User: What surface does this minibinder cover on its target, a phage tail assembly protein from Neisseriaceae?

Target, possibly a single domain: MAQNEAQKLQENLGVNKVIELFCPVVLADGTRLESVTMRRAKVGDLRAVSHFEGEAAQEIAMLARLCRLVPEDLEDLDLCDYRQLQEFFRTCTEPPVAAGR

Starting binder: SSPERREEIFDRFRRALEEGEEISAEEIAEEMEEVIEAVAEEDPEIARRYGRLLAKALRRYRRGLRKNRRSAERALNELIDIFEAMVAALRRRA

Backbone model:
């Protein structure tokens, strides 16, 4: 218990966030997705999605990458959950939040 | 292949992308086949889905190698993302 809490704290020193979905989805591989873990975006991620046409496609590709999903997986998310991903992405231009704050 | 072997393959692809190390499409195809066969023993549906995605990205890599470095790098980056998504899918099922 204490070891798991310390590991979670170290892993979440403002780098990753677990986002619980309001509306879980079933992915194309049959997996039920109830939460996503997002890492913070880096400049290299912007380059990696820059070739998609249009802001919507680039954003979907960006958010999928940060969640370790493929863009197709995000197409069926409820917009309220997609907004949660957008909100985390928006915070990536600010310094990471220290653990316990 | 074992979880450790999958991680070795992933790290090799990432190093190739980040350091500009050349890796042939044939080498990628061989390692992909090894991983997909092993994944099929654990979860046939994950193997089927991600195997198709990886095969498509590999075709883009082959075309990119013939075209220019940027096209090859885009396709290699796509391969890495699909591979990472597959590993994540296996962890969610475990």
């Amino acid at each position: 218990m204490a070891q798991n809490e310390a590991q979670k704290l170290q892993e979440n020193l403002g780098v990753n966030k677990v986002i619980e979905l309001f509306c879980p989805v079933v992915l194309a591989d049959g997996t039920r997705l109830e939460s996503v873990t997002m890492r913070r975006a880096k400049v290299g991620d912007l380059r990696a999605v820059s070739h998609f046409e249009g802001e919507a496609a680039q954003e979907i590709a960006m958010l999928a990458r940060l969640c370790r999903l493929v863009p197709e997986d995000l197409e069926d998310l409820d917009l309220c959950d997609y907004r949660q991903l957008q909100e985390f992405f928006r915070t990536c231009t600010e310094p990471p939040v220290a653990a316990g704050r | 292949s074992s979880p450790e072997r999958r991680e070795e393959i992933f790290d090799r692809f990432r190093r190739a992308l980040e350091e500009g190390e050349e890796i042939s499409a044939e080498e990628i195809a061989e390692e992909m086949e090894e991983v997909i066969e092993a994944v099929a023993e654990e979860d046939p549906e994950i193997a089927r889905r991600y195997g198709r995605l990886l095969a498509k990205a590999l075709r883009r890599y082959r075309r990119g190698l013939r075209k220019n470095r940027r096209s090859a790098e885009r396709a290699l980056n796509e391969l890495i993302d699909i591979f990472e998504a597959m590993v994540a899918a296996l962890r969610r099922r475990a």

Model: It covers an acidic patch formed by the target's D29, E72 and D73, the nonpolar L33, L69 and V70, and the basic R65 and R68, reaching out to H51. The 94-residue binder meets this surface with helices 3 and 4. All structures and effects on binding here are computed predictions, not laboratory measurements.

User: What does R49M+R74T+R93T do in the first trial?

Model: The modelled interaction gets much weaker. Originally, binder R49 on helix 3 forms salt bridges with the acidic patch, while on helix 4, R74 rests against target H51 and R93 bonds with target D29 and T31. The variant cannot be placed reliably, and no single swap can be blamed.

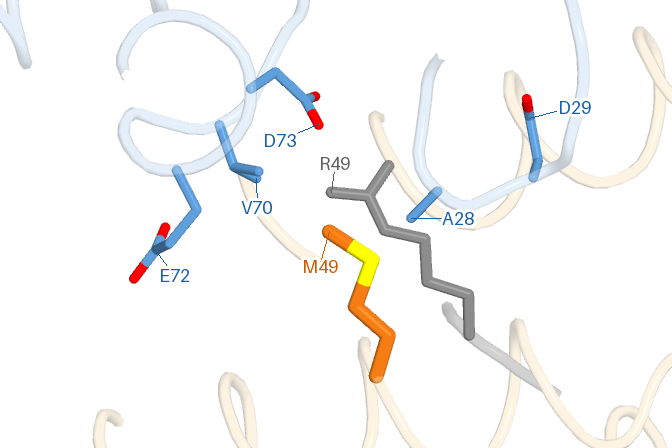
Binder swap R49M is shown near target A28, D29, E72 and D73, with the old side chain gray, the new one orange and target residues blue. Here and below, any dashes link polar atoms that lie close in one sampled model; the description keeps to bonds found in a majority of the models.

User: And R49Y alone?

Model: It is computed to be strongly unfavorable. Tyrosine still lies against target A28 and D29, reaches V70 and hydrogen-bonds to D73, but the position's salt bridges vanish. A large, neutral ring may fit this acidic patch poorly.

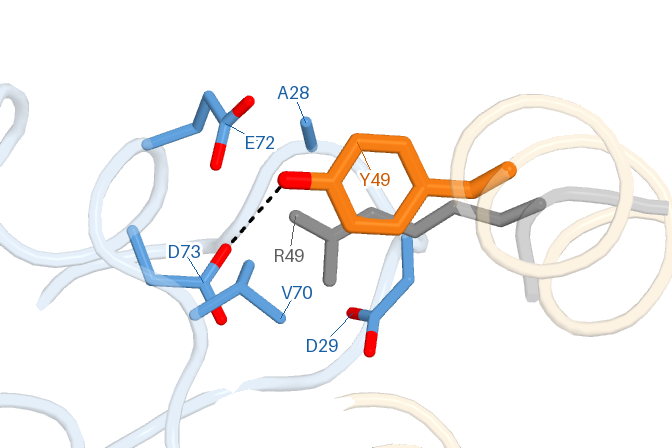
Binder swap R49Y is shown with target A28, D29, V70, E72 and D73.

User: How does R48E+R49Q+R74I fare?

Model: This trial greatly weakens the modelled interaction, leaving no dependable binding arrangement. Binder R48 has no lasting target contact to lose, unlike R49 and R74. Removing three arginines and adding an acid might make the binder less suited to the acidic patch.

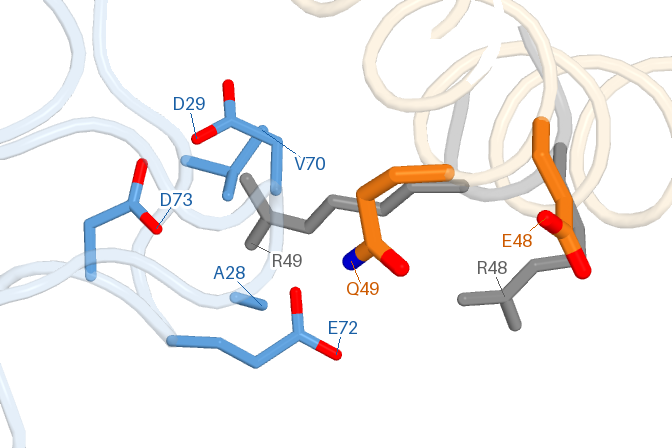
Binder swaps R49Q+R48E appear with target A28, D29, E72 and D73.

User: What about F83L?

Model: The modelled interaction is essentially unchanged. Neither side chain at this helix 4 position keeps in contact with the target, and the starting design remains the running best.

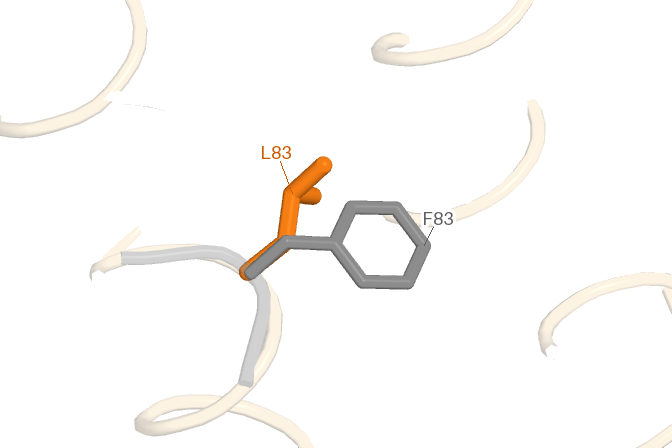
Binder swap F83L is shown with no target residue near enough to draw.

User: What happens with A85V?

Model: The modelled interaction gets weaker. On helix 4, alanine sits against target L69, and valine also touches R68 and V70. However, binder R49 loses its salt bridge to target E72, and binder D81 its packing against target R65. The branched side chain may nudge the helices out of place.

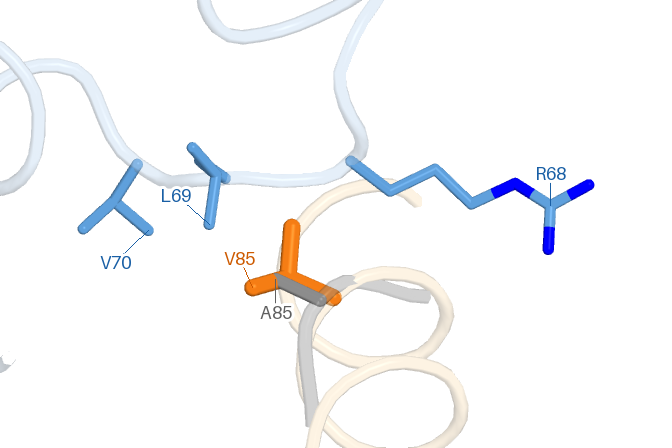
Binder swap A85V is shown beside target R68, L69 and V70.

User: And E45M+R49E+E84D?

Model: Together they are computed to be very unfavorable. Binder M45 touches target D29 as glutamate does, and D84 turns a glancing contact with target R68 into a salt bridge. But binder E49 puts an acid against target D29 where arginine offers a salt bridge. Repulsion is a plausible cause, though this trial does not isolate it.

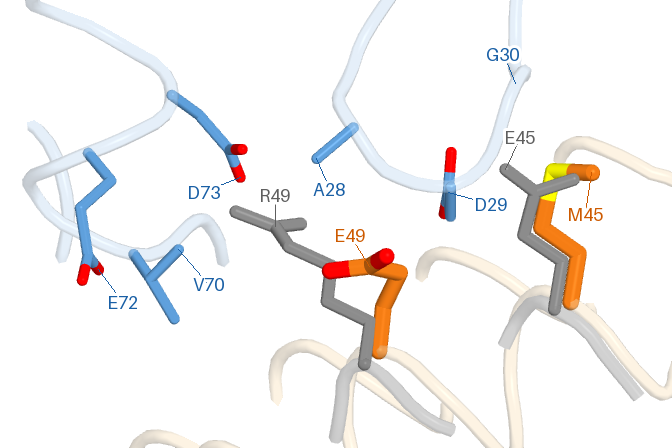
Binder swaps R49E+E45M appear with target A28, D29, G30, E72 and D73.

User: What comes of L53K+A85G+R92F?

Model: A far weaker modelled interaction, with no trustworthy placement. In the running best, binder L53, A85 and R92 touch target V70, L69 and L33, respectively. Lysine brings charge to a nonpolar contact and glycine can loosen a helix, so either could contribute, as could the new ring.

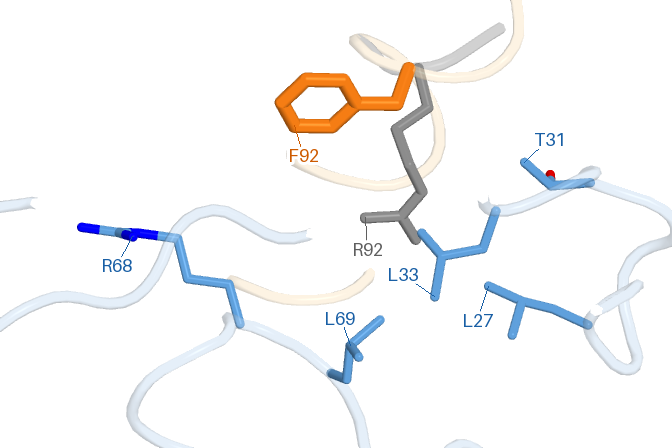
Binder swap R92F is overlaid on the earlier design's pose, near target L27, T31, L33, R68 and L69.

User: How about E45Y+A89M+R93S?

Model: That combination is computed to be highly unfavorable. Binder Y45 still touches target D29, and M89 reaches target L27, whereas alanine only grazes D29. Binder S93 meets target T31 without arginine's bonds, and binder R49 loses target A28 and D29. The new contacts apparently cannot make up for a looser hold on this loop.

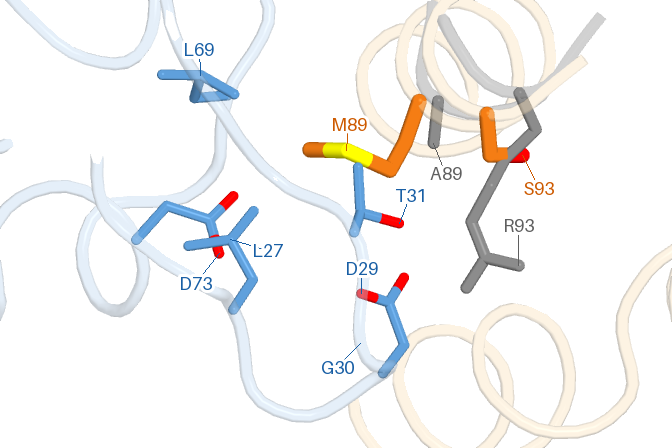
Binder swaps R93S+A89M are shown with target L27, D29, G30 and T31.

User: What does E45Q do?

Model: The modelled interaction gets stronger, making this the running best. Glutamine on helix 3 keeps the contact with target D29 and adds a hydrogen bond to the backbone of target A28. Binder Y50 now lies against D29, binder R92 forms a salt bridge with it, and binder I46 moves to target T31. Removing a negative charge beside the target's aspartate probably helps the loop settle in.

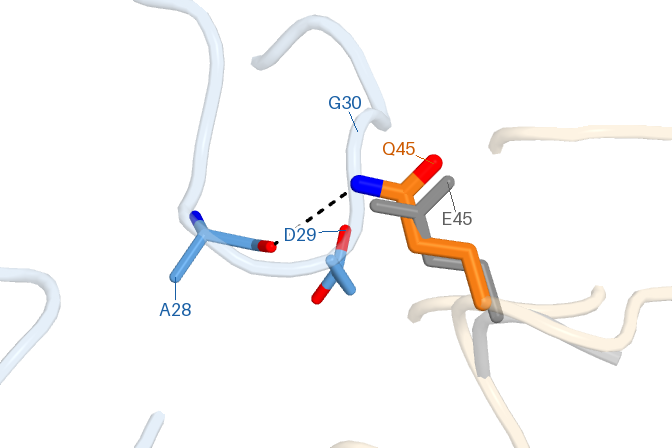
Binder swap E45Q is shown beside target A28, D29 and G30.

User: With E45Q carried forward, what about Y50H+R74Q+D81Y?

Model: The modelled interaction weakens sharply. Binder H50 touches target V70 instead of hydrogen-bonding to D29, and binder Q74 meets target R47 instead of H51. On helix 4, Y81 contacts target R65 and L69 but lacks aspartate's salt bridge to R65. Either lost polar link could matter.

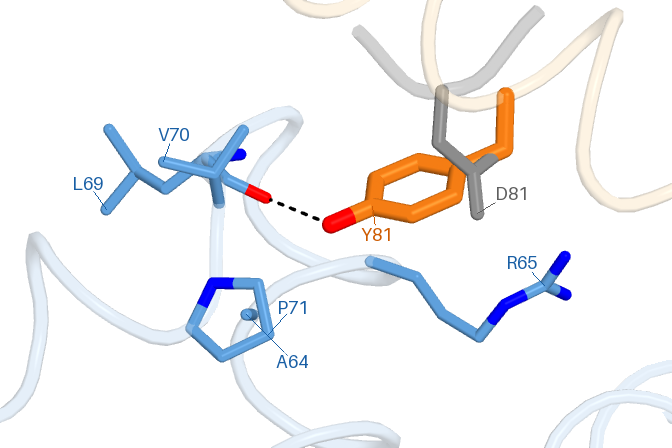
Binder swap D81Y appears with target R65, L69, V70 and P71.

User: And I46R+N77V+R92H?

Model: These swaps are computed to be strongly unfavorable, and the binder shifts position. Its R46 goes beyond isoleucine's simple packing to bond with target D29 and T31, and its V77 turns a marginal contact into packing against target A48, H51 and F52. Yet binder H92 loses arginine's hold on target D29, T31 and L33, and binder Q45 and Y50 lose their hydrogen bonds to that loop. The losses seem to outweigh the gains.

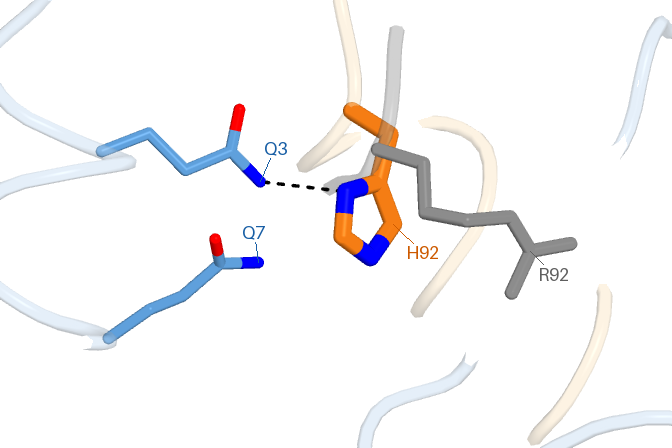
Binder swap R92H is shown with the old binder laid onto the new pose, near target Q3 and Q7.

User: What is the result of D81E+E84L+R93F?

Model: The modelled interaction becomes much weaker. The swaps alter binder D81, which pairs with target R65, binder E84, which brushes target R68, and binder R93, which bonds to the backbone of target D29 and G30. The variant's placement is too uncertain for contacts to explain the result.

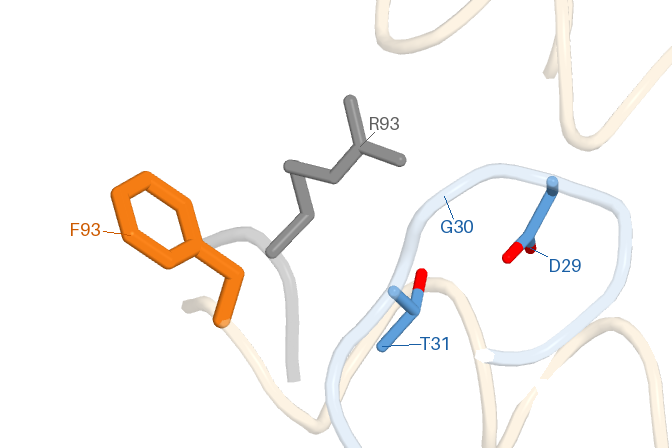
Binder swap R93F is shown beside target D29, G30 and T31.

User: What does D81Y do by itself?

Model: It is enough to weaken the modelled interaction greatly. Tyrosine lies against target R65 and P71 and hydrogen-bonds to the backbone of L69, but the salt bridge is gone. Binder Q45 and Y50 also lose their hydrogen bonds, suggesting a disturbance that spreads to helix 3.

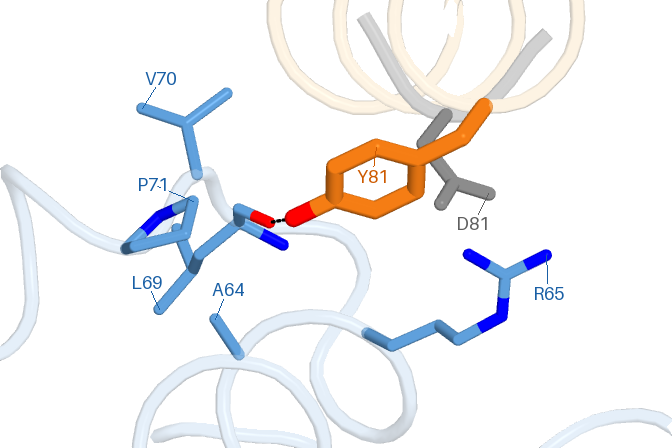
Binder swap D81Y is shown with target A64, R65, L69, V70 and P71.

User: How does I46Y+Y50W+A89R turn out?

Model: It is computed to be very unfavorable, and no reliable complex emerges. In the running best, all three binder positions lie at or near target D29 and T31. Enlarging them together may crowd that loop, and tryptophan lacks the hydroxyl of binder Y50.

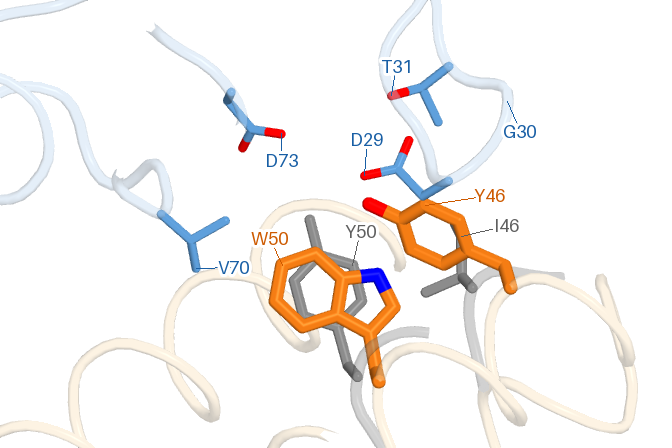
Binder swaps Y50W+I46Y are overlaid on the earlier design's pose, near target D29, G30, T31, V70 and D73.

User: And D81F?

Model: The modelled interaction gets far weaker. Phenylalanine touches target R65, L69 and V70 without forming a salt bridge, and binder Q45 and Y50 again lose their hydrogen bonds. Both aromatic swaps suggest that a small acid suits this spot, though they do not separate charge from size.

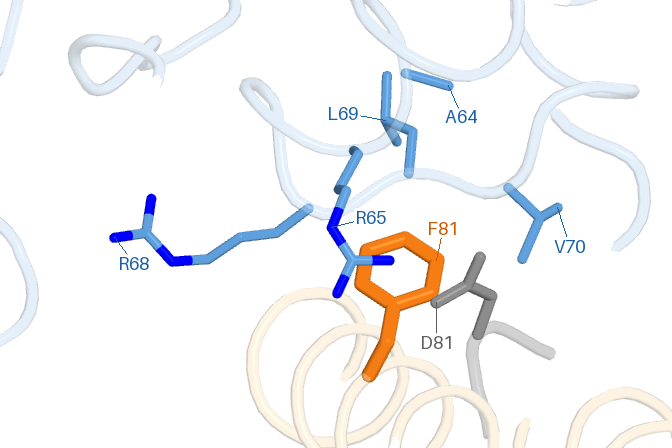
Binder swap D81F appears with target R65, R68, L69 and V70.

User: What about R93E?

Model: The charge reversal is computed to be unfavorable. Glutamate still touches target T31 but loses the hydrogen bonds to the backbone of D29 and G30. The neighboring binder R92 also loses its bonds to target D29 and T31, perhaps because the added acid repels the loop.

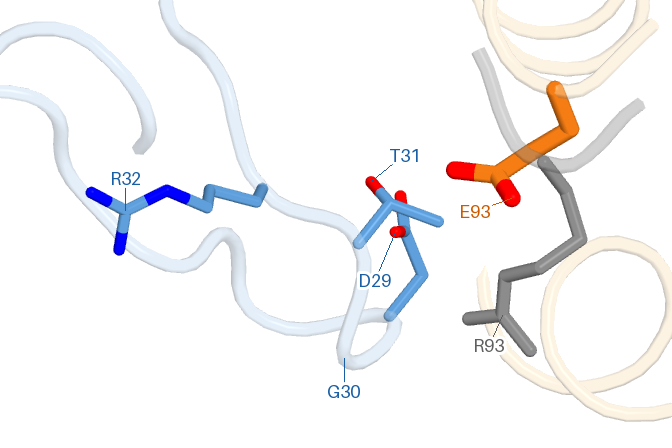
Binder swap R93E is shown with target D29, G30, T31 and R32.

User: What happens with R49H+F83L+R93A?

Model: The modelled interaction gets stronger, and this becomes the running best. Binder H49 stays against target A28 and D29 without arginine's salt bridges, binder A93 gives up the backbone bonds and only skims target T31, and binder L83 stays off the interface. Binder Q45 also loses its target contacts. These losses do not explain the gain, and no swap can be credited alone. They do show that neither arginine is essential in this combination.

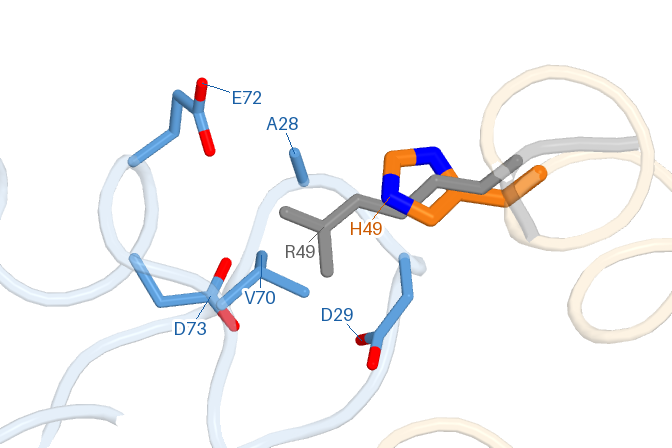
Binder swap R49H is shown with target A28, D29, V70, E72 and D73.

User: Which design is best overall?

Model: The one carrying E45Q+R49H+F83L+R93A, whose modelled interaction is much stronger than the starting design's.

Final binder: SSPERREEIFDRFRRALEEGEEISAEEIAEEMEEVIEAVAEEDPQIARHYGRLLAKALRRYRRGLRKNRRSAERALNELIDILEAMVAALRRAA

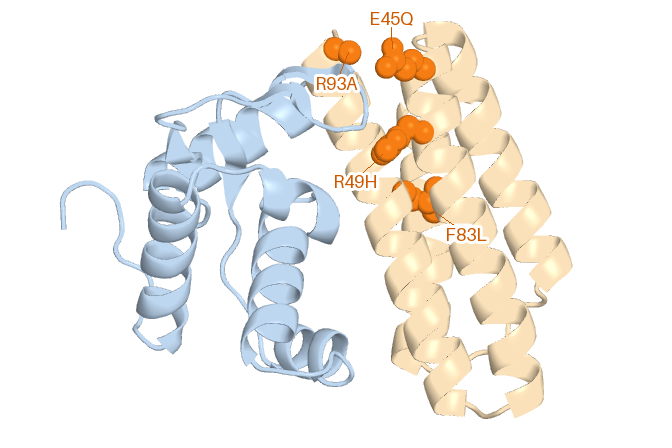
The whole final complex is shown with the target pale blue, the binder pale orange and side chains that differ from the start as orange spheres.

User: So what does this target want from a binder?

Model: The predictions favor a close hold on the target loop from A28 to T31. In the confidently modelled final complex, binder I46 offers a nonpolar side chain to target T31, H49 a compact ring to target A28 and D29, and Y50 a hydrogen bond to target D29. Binder R92 pairs its positive charge with target D29 while also engaging T31 and L33. At binder position 45, neutral glutamine is preferred to glutamate.

Along helix 4, the predictions favor aspartate at 81 facing target R65 and a small alanine at 85 against target L69. Binder R74 and A88 add contacts with target H51 and R68, respectively, while binder R91 sits near the like-charged target R68, an untested feature. The evidence for binder positions 46, 50, 74 and 92 is less direct, since they change only in combinations.

The predictions argue against acids near target D29, aromatic rings at binder position 81, tyrosine at 49 and valine at 85. Larger side chains often gain local contacts here while disturbing others, so judge each swap across the whole modelled interface.